Q: The target here is a reverse transcriptase-like protein from Lacticaseibacillus, possibly one domain of it, and the binder is a nanobody. Both chains are numbered sequentially, not by an antibody scheme.
Target sequence: MLKLYTDAATKGNPGPSAAGLLIVDGAHTVERGLALGNMDNHSAEFAAAIAGLKLLVQLGYAGQNVTLISDSQVLIDALGNGYSKHHPAALDQLQTLADAFPMLIPTWQNDHRNKGAHTLALRKLAEIEREDG
Starting binder sequence: QVQLVESGGGLVQAGGSLRLSCAASGITVSTSRTGWYRQAPGKERELVAGISSRLNITYYADSVKGRFTISRDNAKNTVYLQMNSLKPEDTAVYYCAATRTVSYLNAYWGQGTQVTVSS

The two are predicted to dock like this:
Amino acid sequence: MLKLYTDAATKGNPGPSAAGLLIVDGAHTVERGLALGNMDNHSAEFAAAIAGLKLLVQLGYAGQNVTLISDSQVLIDALGNGYSKHHPAALDQLQTLADAFPMLIPTWQNDHRNKGAHTLALRKLAEIEREDG
Amino acid sequence: QVQLVESGGGLVQAGGSLRLSCAASGITVSTSRTGWYRQAPGKERELVAGISSRLNITYYADSVKGRFTISRDNAKNTVYLQMNSLKPEDTAVYYCAATRTVSYLNAYWGQGTQVTVSS
Repeated sequence: MLKLYTDAATKGNPGPSAAGLLIVDGAHTVERGLALGNMDNHSAEFAAAIAGLKLLVQLGYAGQNVTLISDSQVLIDALGNGYSKHHPAALDQLQTLADAFPMLIPTWQNDHRNKGAHTLALRKLAEIEREDG
Repeated sequence: QVQLVESGGGLVQAGGSLRLSCAASGITVSTSRTGWYRQAPGKERELVAGISSRLNITYYADSVKGRFTISRDNAKNTVYLQMNSLKPEDTAVYYCAATRTVSYLNAYWGQGTQVTVSS
């Protein structure tokens, strides 16, 4: 089954944020770092997941089953419950993007098991900080 | 208080057709992810066909693509599976499923309807 790992890194809370996206398709992997702009850490996790699902569609993975892995309990609970008190617009966008996949399985894993996406997020955040001076 | 009731199963000869119906209450099919699963004896339950919740995108298992069609009637709050060119390997209990979320992990399920395809 196709796996999408997402993580975000934020300087401050709120502050400049970046996403780390890791797609695992059997022996193939795709890695991306992405600037997210300024936001709080929970909003950044939702934004990273949105970016990850968009990347899957862009790469031609629509129509496949996907496991979405994150260390954000807020994100995973929102997807599993279909409700978010504090992030309803982001959840709505995720639910619309999820229509591209027959099954989207939200899965929580601790940060040790999400190291690839975490590293990508941190690298991108460091690049953003160097460019800003 | 969500209830899904399947009907339309039965015995049919190979090459024949059946139409399954899933009448839903307590959940709105037009805004839910809905689908049909099947389970043959000794096998795992598998997705046969589905309709997405927002964009009305349909999905089909490779084994049924071109032969089966999923649809829904929002006024009747009912999901259908038209099954054409039936084969003995289509023999299974067919289950309707619906969920308000992105996956079927916490879906509502019907009790199932038997489809038997004789050679």
How does the starting design sit?

A: Everything here, structures and rankings alike, is computed; no assay stands behind it. In the starting model, CDR2 and CDR3 do most of the work, with help from R33 in CDR1. R33 forms a salt bridge with target D99 and hydrogen bonds to the backbone of target A98, F101 and P102. In CDR2, S52 and S53 hydrogen-bond to D99, R54 pairs with target D92, and Y59 lies against G63, A100, F101 and P102 of the target. In CDR3, V102 nestles among target L79, Q95, A98, L104 and P106. This design is the first reference.

Q: Trial 1 makes two CDR3 mutations, R100->K + V102->P. What happens?

A: The variant scores far below the reference, which stays. R100 has only a slight contact with target Q95, while V102 sits in the mostly nonpolar patch just described. The model cannot place the variant with confidence, so there are no new contacts to compare. Proline is nonpolar too, so polarity is not the obvious problem; its rigid backbone may suit this loop poorly. The pairing leaves the blame unassigned.

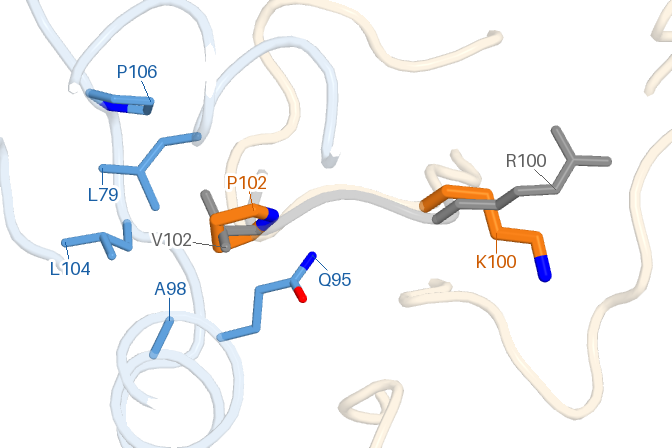
Close-up of V102->P and R100->K near target L79, Q95, A98, L104 and P106, with old side chains gray, new ones orange and target residues blue. The close-ups each come from a single predicted structure, whose polar contacts are dashed; the text goes by what most predictions agree on, which may be fewer bonds.

Q: Trial 2 combines S53->I + L55->T + I57->T in CDR2 with S103->N in CDR3. How does it rank?

A: Far worse, so the reference is unchanged. Before the mutations, S53 hydrogen-bonds to target D99 through both backbone and side chain, L55 touches T96 and D99, and I57 rests on D99. S103 only grazes target L104, I105 and P106. The variant has no trustworthy placement, and with four changes at once the contacts cannot say which one hurts.

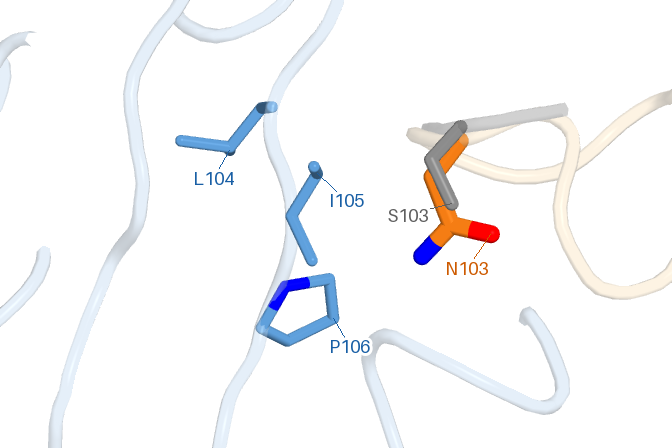
Close-up of S103->N beside target L104, I105 and P106.

Q: Trial 3 tries S53->L in CDR2 with T101->G + Y104->F + L105->E in CDR3. What is the outcome?

A: It ranks better and becomes the new reference, carrying all four mutations. L53 gives up the serine side chain's bond to target D99 but keeps the backbone one, and now lies against Q95. G101 replaces a threonine that rested on target N81 and keeps only light contacts there. F104 loses a slight touch on P102 and M103, while E105 settles against target I105. Nearby, V102 gains a backbone-to-backbone hydrogen bond with target L79, although R33 and Y59 lose some bonds to the target's backbone. Glycine's small size may let CDR3 settle closer, but the four mutations share the credit.

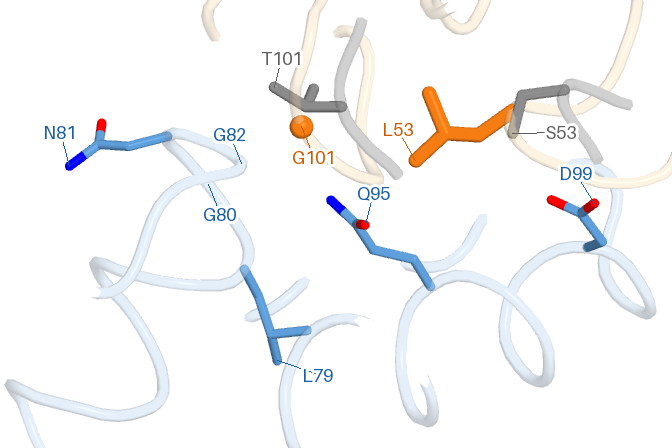
Close-up of T101->G and S53->L near target L79, G80, N81, G82, Q95 and D99.

Q: Trial 4 puts L55->R in CDR2 and R100->N in CDR3. Does the predicted binding change?

A: Yes, this is a far poorer predicted binder, and the reference stays. R55 keeps the backbone hydrogen bond to target D99 and still lies against that residue, but no longer reaches T96. N100 retains faint contacts with target G82 and Q95 and loses one with N81. R54 even gains contact with D99. So little is lost that the contacts do not explain so large a drop.

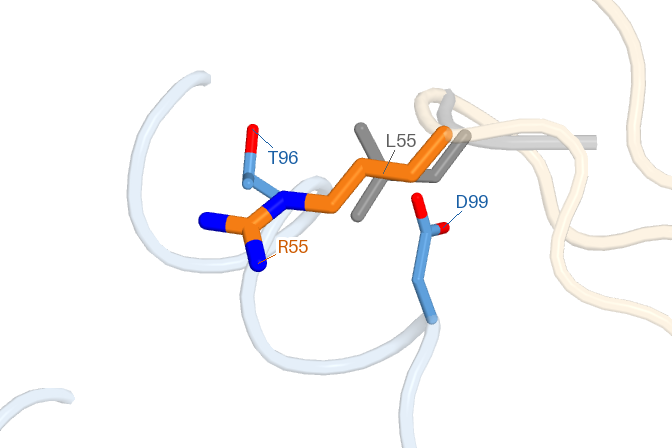
Close-up of L55->R near target T96 and D99.

Q: Trial 5 is R33->L in CDR1 + L53->V in CDR2. Where does it land?

A: It scores far below the reference, which is kept. R33 holds a salt bridge with target D99 and a side-chain hydrogen bond to the backbone of P102; L53 lies against Q95 and bonds to D99 through its backbone. No reliable pose emerges for the variant. Leucine has no charge to pair with D99, which may be a large part of the loss, though L53->V changes alongside it.

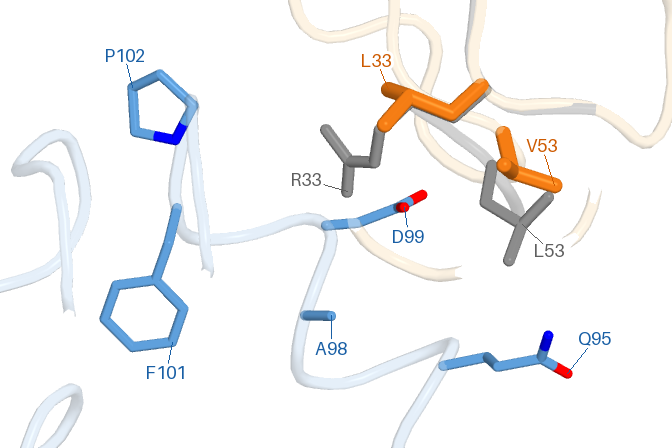
Close-up of R33->L and L53->V near target Q95, A98, D99, F101 and P102.

Q: Trial 6 changes L53->S + L55->G + N56->G in CDR2 and E105->L in CDR3. Better or worse?

A: Far worse; the reference holds. L53 and L55 both bond to target D99 through their backbones, with side chains against Q95 and against T96 and D99 respectively. N56 makes slight contact with D99, and E105 rests on I105. The variant's placement is too uncertain to read. Two neighbouring glycines may leave CDR2 too flexible, but that is one possibility among four mutations.

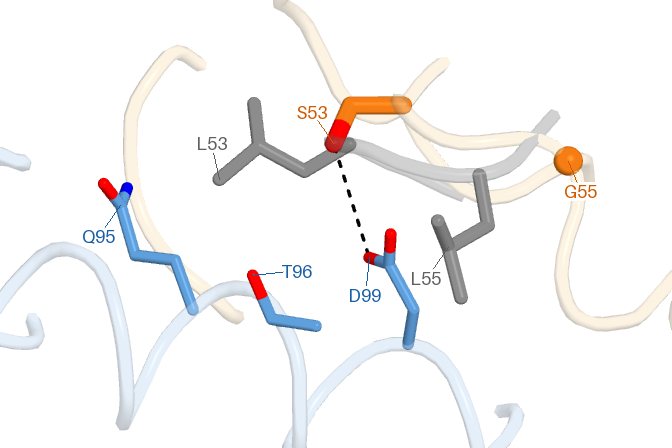
Close-up of L55->G and L53->S near target Q95, T96 and D99.

Q: Trial 7 has S52->K + R54->S in CDR2 and S103->W + E105->W in CDR3. What do the predictions say?

A: They rank it far worse than the reference, which remains. S52 hydrogen-bonds to target D99. R54 forms a salt bridge with D92, a hydrogen bond to Q95 and a backbone bond to D99. S103 touches the target lightly, and E105 lies on I105. None of this can be traced in the variant, whose pose is unreliable. Serine cannot replace arginine's charge opposite D92, a likely contributor, though the other three changes are not ruled out.

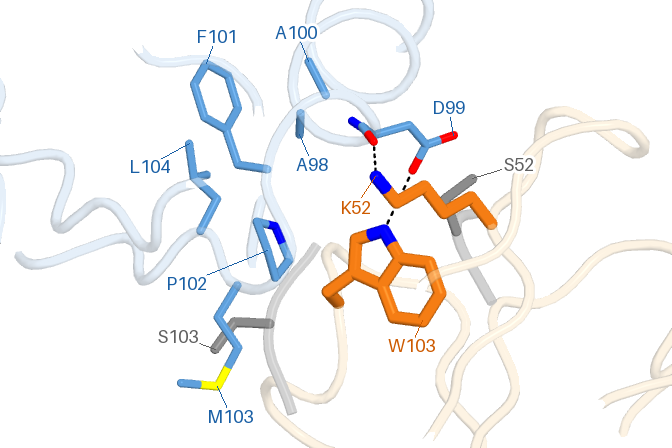
Close-up of S103->W and S52->K near target A98, D99, A100, F101, P102, M103 and L104.

Q: Trial 8 pairs S52->F in CDR2 with V102->S in CDR3. How does that fare?

A: It is a far poorer predicted binder, and the reference stands. S52 supplies a hydrogen bond to target D99. V102 fills the space among L79, Q95, A98, L104 and P106, and its backbone bonds to that of L79. The model gives the variant no dependable position. Serine is smaller and more polar than valine, so it probably suits this largely nonpolar patch less well; how much S52->F adds is unknown.

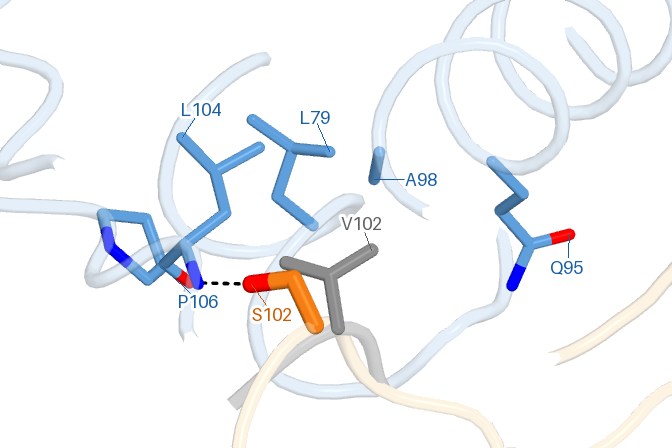
Close-up of V102->S near target L79, Q95, A98, L104 and P106.

Q: Trial 9 combines V29->S + T31->I in CDR1 with I57->T in CDR2. What is the result?

A: The variant ranks far below the reference, so nothing is carried forward. V29 and T31 have no steady contact with the target, and I57 merely rests on target D99. With the variant's pose uncertain as well, the contacts offer no explanation for the size of the fall.

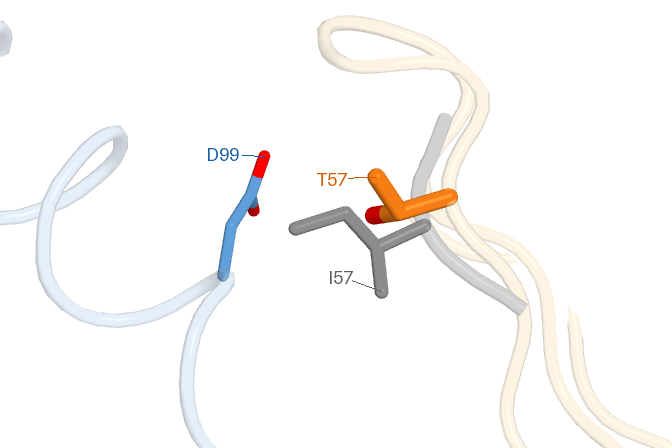
Close-up of I57->T beside target D99, with the variant laid onto the earlier design's pose.

Q: Trial 10 makes R33->Y in CDR1, S52->T + L53->I in CDR2 and G101->T in CDR3. Where does it rank?

A: Far worse than the reference, which is retained. The mutations alter R33's salt bridge with target D99, S52's hydrogen bond to the same residue, L53's place against Q95 and G101's light contacts around N81. The variant cannot be positioned confidently. Tyrosine is polar but lacks arginine's positive charge, a plausible weakness opposite D99, though not an isolated one.

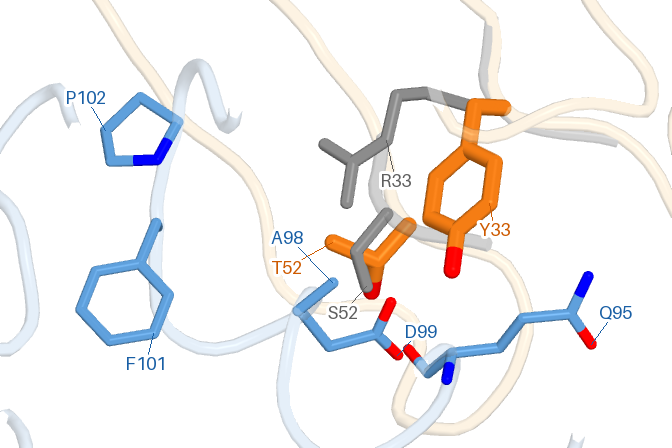
Close-up of R33->Y and S52->T near target Q95, A98, D99, F101 and P102, with the variant laid onto the earlier design's pose.

Q: Trial 11 makes two CDR2 mutations, L55->G + I57->T. What follows?

A: It scores above the reference and replaces it, with both mutations carried forward. G55 loses leucine's side-chain contacts with target T96 and D99 but keeps the backbone bond to D99. T57's side chain hydrogen-bonds to the backbone of D99 and F101, and it sits against A100 and P102. R54 and N56 also gain hydrogen bonds, to D92 and D99. On the other side of the ledger, R33 loses its salt bridge with D99. Threonine's hydroxyl can make bonds that isoleucine's side chain cannot, which may help here. Still, I57->T also appears in trials 2 and 9, which fall far short, so its company seems to matter.

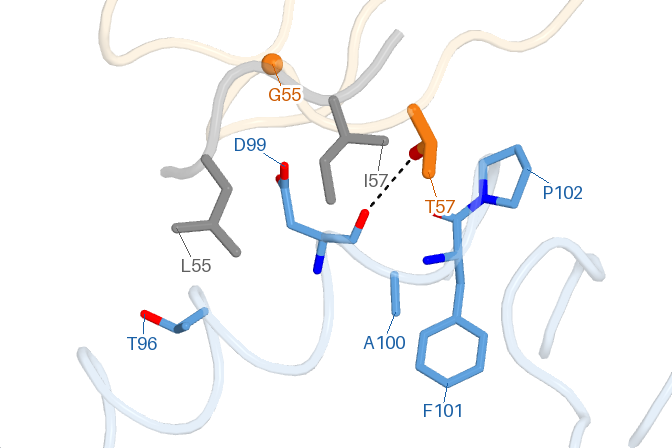
Close-up of I57->T and L55->G near target T96, D99, A100, F101 and P102.

Q: Trial 12 changes V29->S + T31->I + T34->M, all in CDR1. Does this move the ranking?

A: It ranks better and becomes the reference, with all three mutations kept. None of these positions steadily touches the target, before or after. The differences appear elsewhere: R33 regains its salt bridge with target D99 and bonds to the backbone of A98, while R100 gains a backbone hydrogen bond to Q95. L53 loses its contacts with Q95 and D99. Any benefit is presumably indirect, perhaps through the shape of CDR1, and the contacts cannot say which mutation matters.

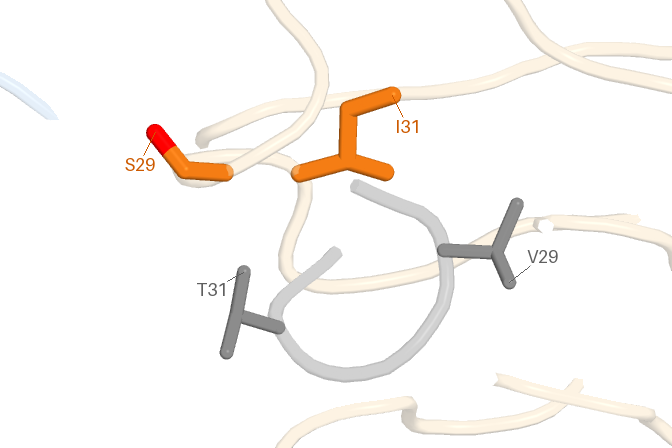
Close-up of V29->S and T31->I, with the old binder laid onto the new pose and no target residue close enough to be drawn.

Q: Trial 13 is R33->K in CDR1 + Y59->M in CDR2 + R100->K in CDR3. How does it compare?

A: It is a far poorer predicted binder than the reference, which stays. K33 keeps only faint contacts with target A98, D99 and F101, in place of a salt bridge and a hydrogen bond. M59 still meets P102 but loses Y59's contacts with N65 and M103. K100 keeps the backbone bond to Q95. Lysine preserves the positive charge, so charge alone may not be enough at position 33, though the loss of Y59's aromatic ring could equally contribute.

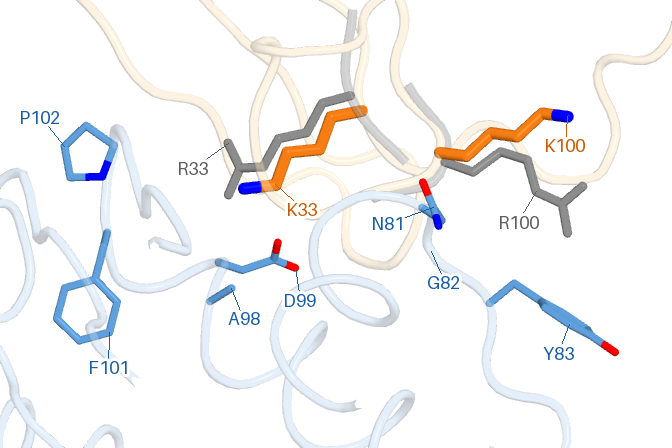
Close-up of R33->K and R100->K near target N81, G82, Y83, A98, D99, F101 and P102.

Q: Trial 14 tries T58->F in CDR2 + V102->W in CDR3. What is predicted?

A: A score far below the reference, which is unchanged. T58 has only a slight contact with target P102, whereas V102 lies among L79, Q95, A98, L104 and P106 and bonds to L79 through its backbone. The variant's pose is not reliable. Tryptophan is nonpolar but much larger than valine, so it may simply not fit; T58->F keeps that from being certain.

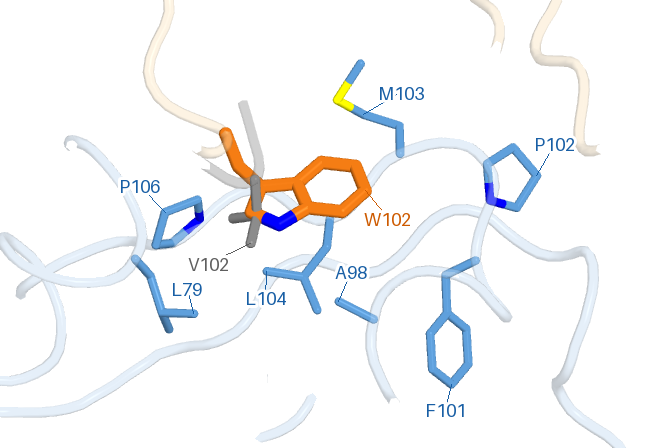
Close-up of V102->W near target L79, A98, F101, P102, M103, L104 and P106.

Q: Trial 15 combines S32->Q in CDR1, S52->V + T57->V in CDR2 and S103->G in CDR3. What happens?

A: It ranks far worse, and the reference holds. V52 touches target D99 but loses serine's hydrogen bond to it. V57 stays against P102 without threonine's bond to the D99 backbone. Q32 still grazes Q95, and G103 keeps only a light touch on L104. Meanwhile R33 loses its salt bridge with D99, and R54 its salt bridge with D92. Valine's side chain cannot hydrogen-bond, which may weaken the polar side of the interface, but the four changes are not separated.

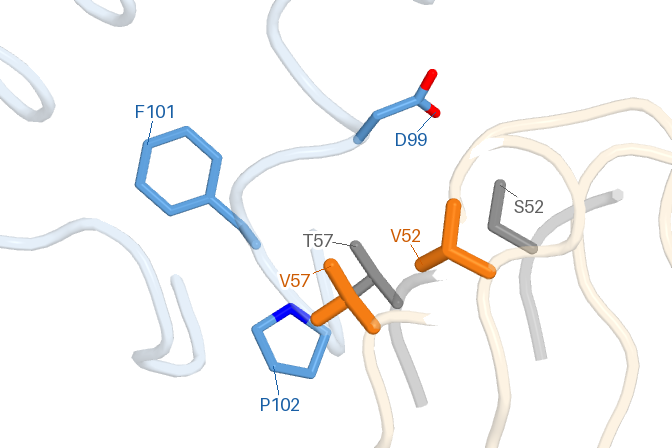
Close-up of T57->V and S52->V near target D99, F101 and P102.

Q: Which design comes out on top overall?

A: The reference set in trial 12 does, and it ranks far better than the starting design. It carries V29->S, T31->I, T34->M, S53->L, L55->G, I57->T, T101->G, Y104->F and L105->E.
Final binder sequence: QVQLVESGGGLVQAGGSLRLSCAASGITSSISRMGWYRQAPGKERELVAGISLRGNTTYYADSVKGRFTISRDNAKNTVYLQMNSLKPEDTAVYYCAATRGVSFENAYWGQGTQVTVSS

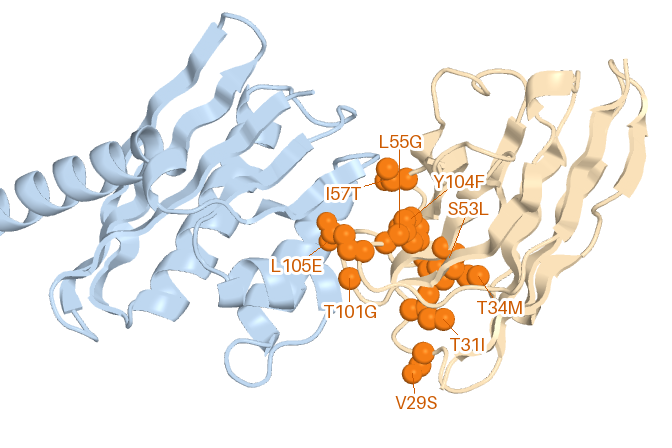
The whole final complex, with the target pale blue, the binder pale orange and the side chains that differ from the start shown as orange spheres.

Q: So what does this target want from a binder?

A: The predictions favor positive charge facing the target's acids: R33 toward D99 and R54 toward D92. Leucine, tyrosine and lysine at 33 all appear in variants that fall far short, as does serine at 54. The R33 salt bridge is not indispensable, since trial 11 improves without it.

They also favor a compact, nonpolar valine at 102, against target L79, A98, L104 and P106; proline, serine and tryptophan all feature in failures. At 52, a small serine that bonds to D99 is the safest choice, as lysine, phenylalanine, threonine and valine each come with large losses. Threonine at 57 does well alongside glycine at 55, yet not in every combination. Tyrosine at 59 offers a broad aromatic surface near P102, and its one replacement, methionine, comes in a losing set.

What to avoid, then, is giving up the arginines, putting polar or oversized groups at 102, and trading away the hydrogen bonds around D99. Most of these mutations were tried together, so these are leanings rather than rules, and whether any of the designs truly binds remains unknown.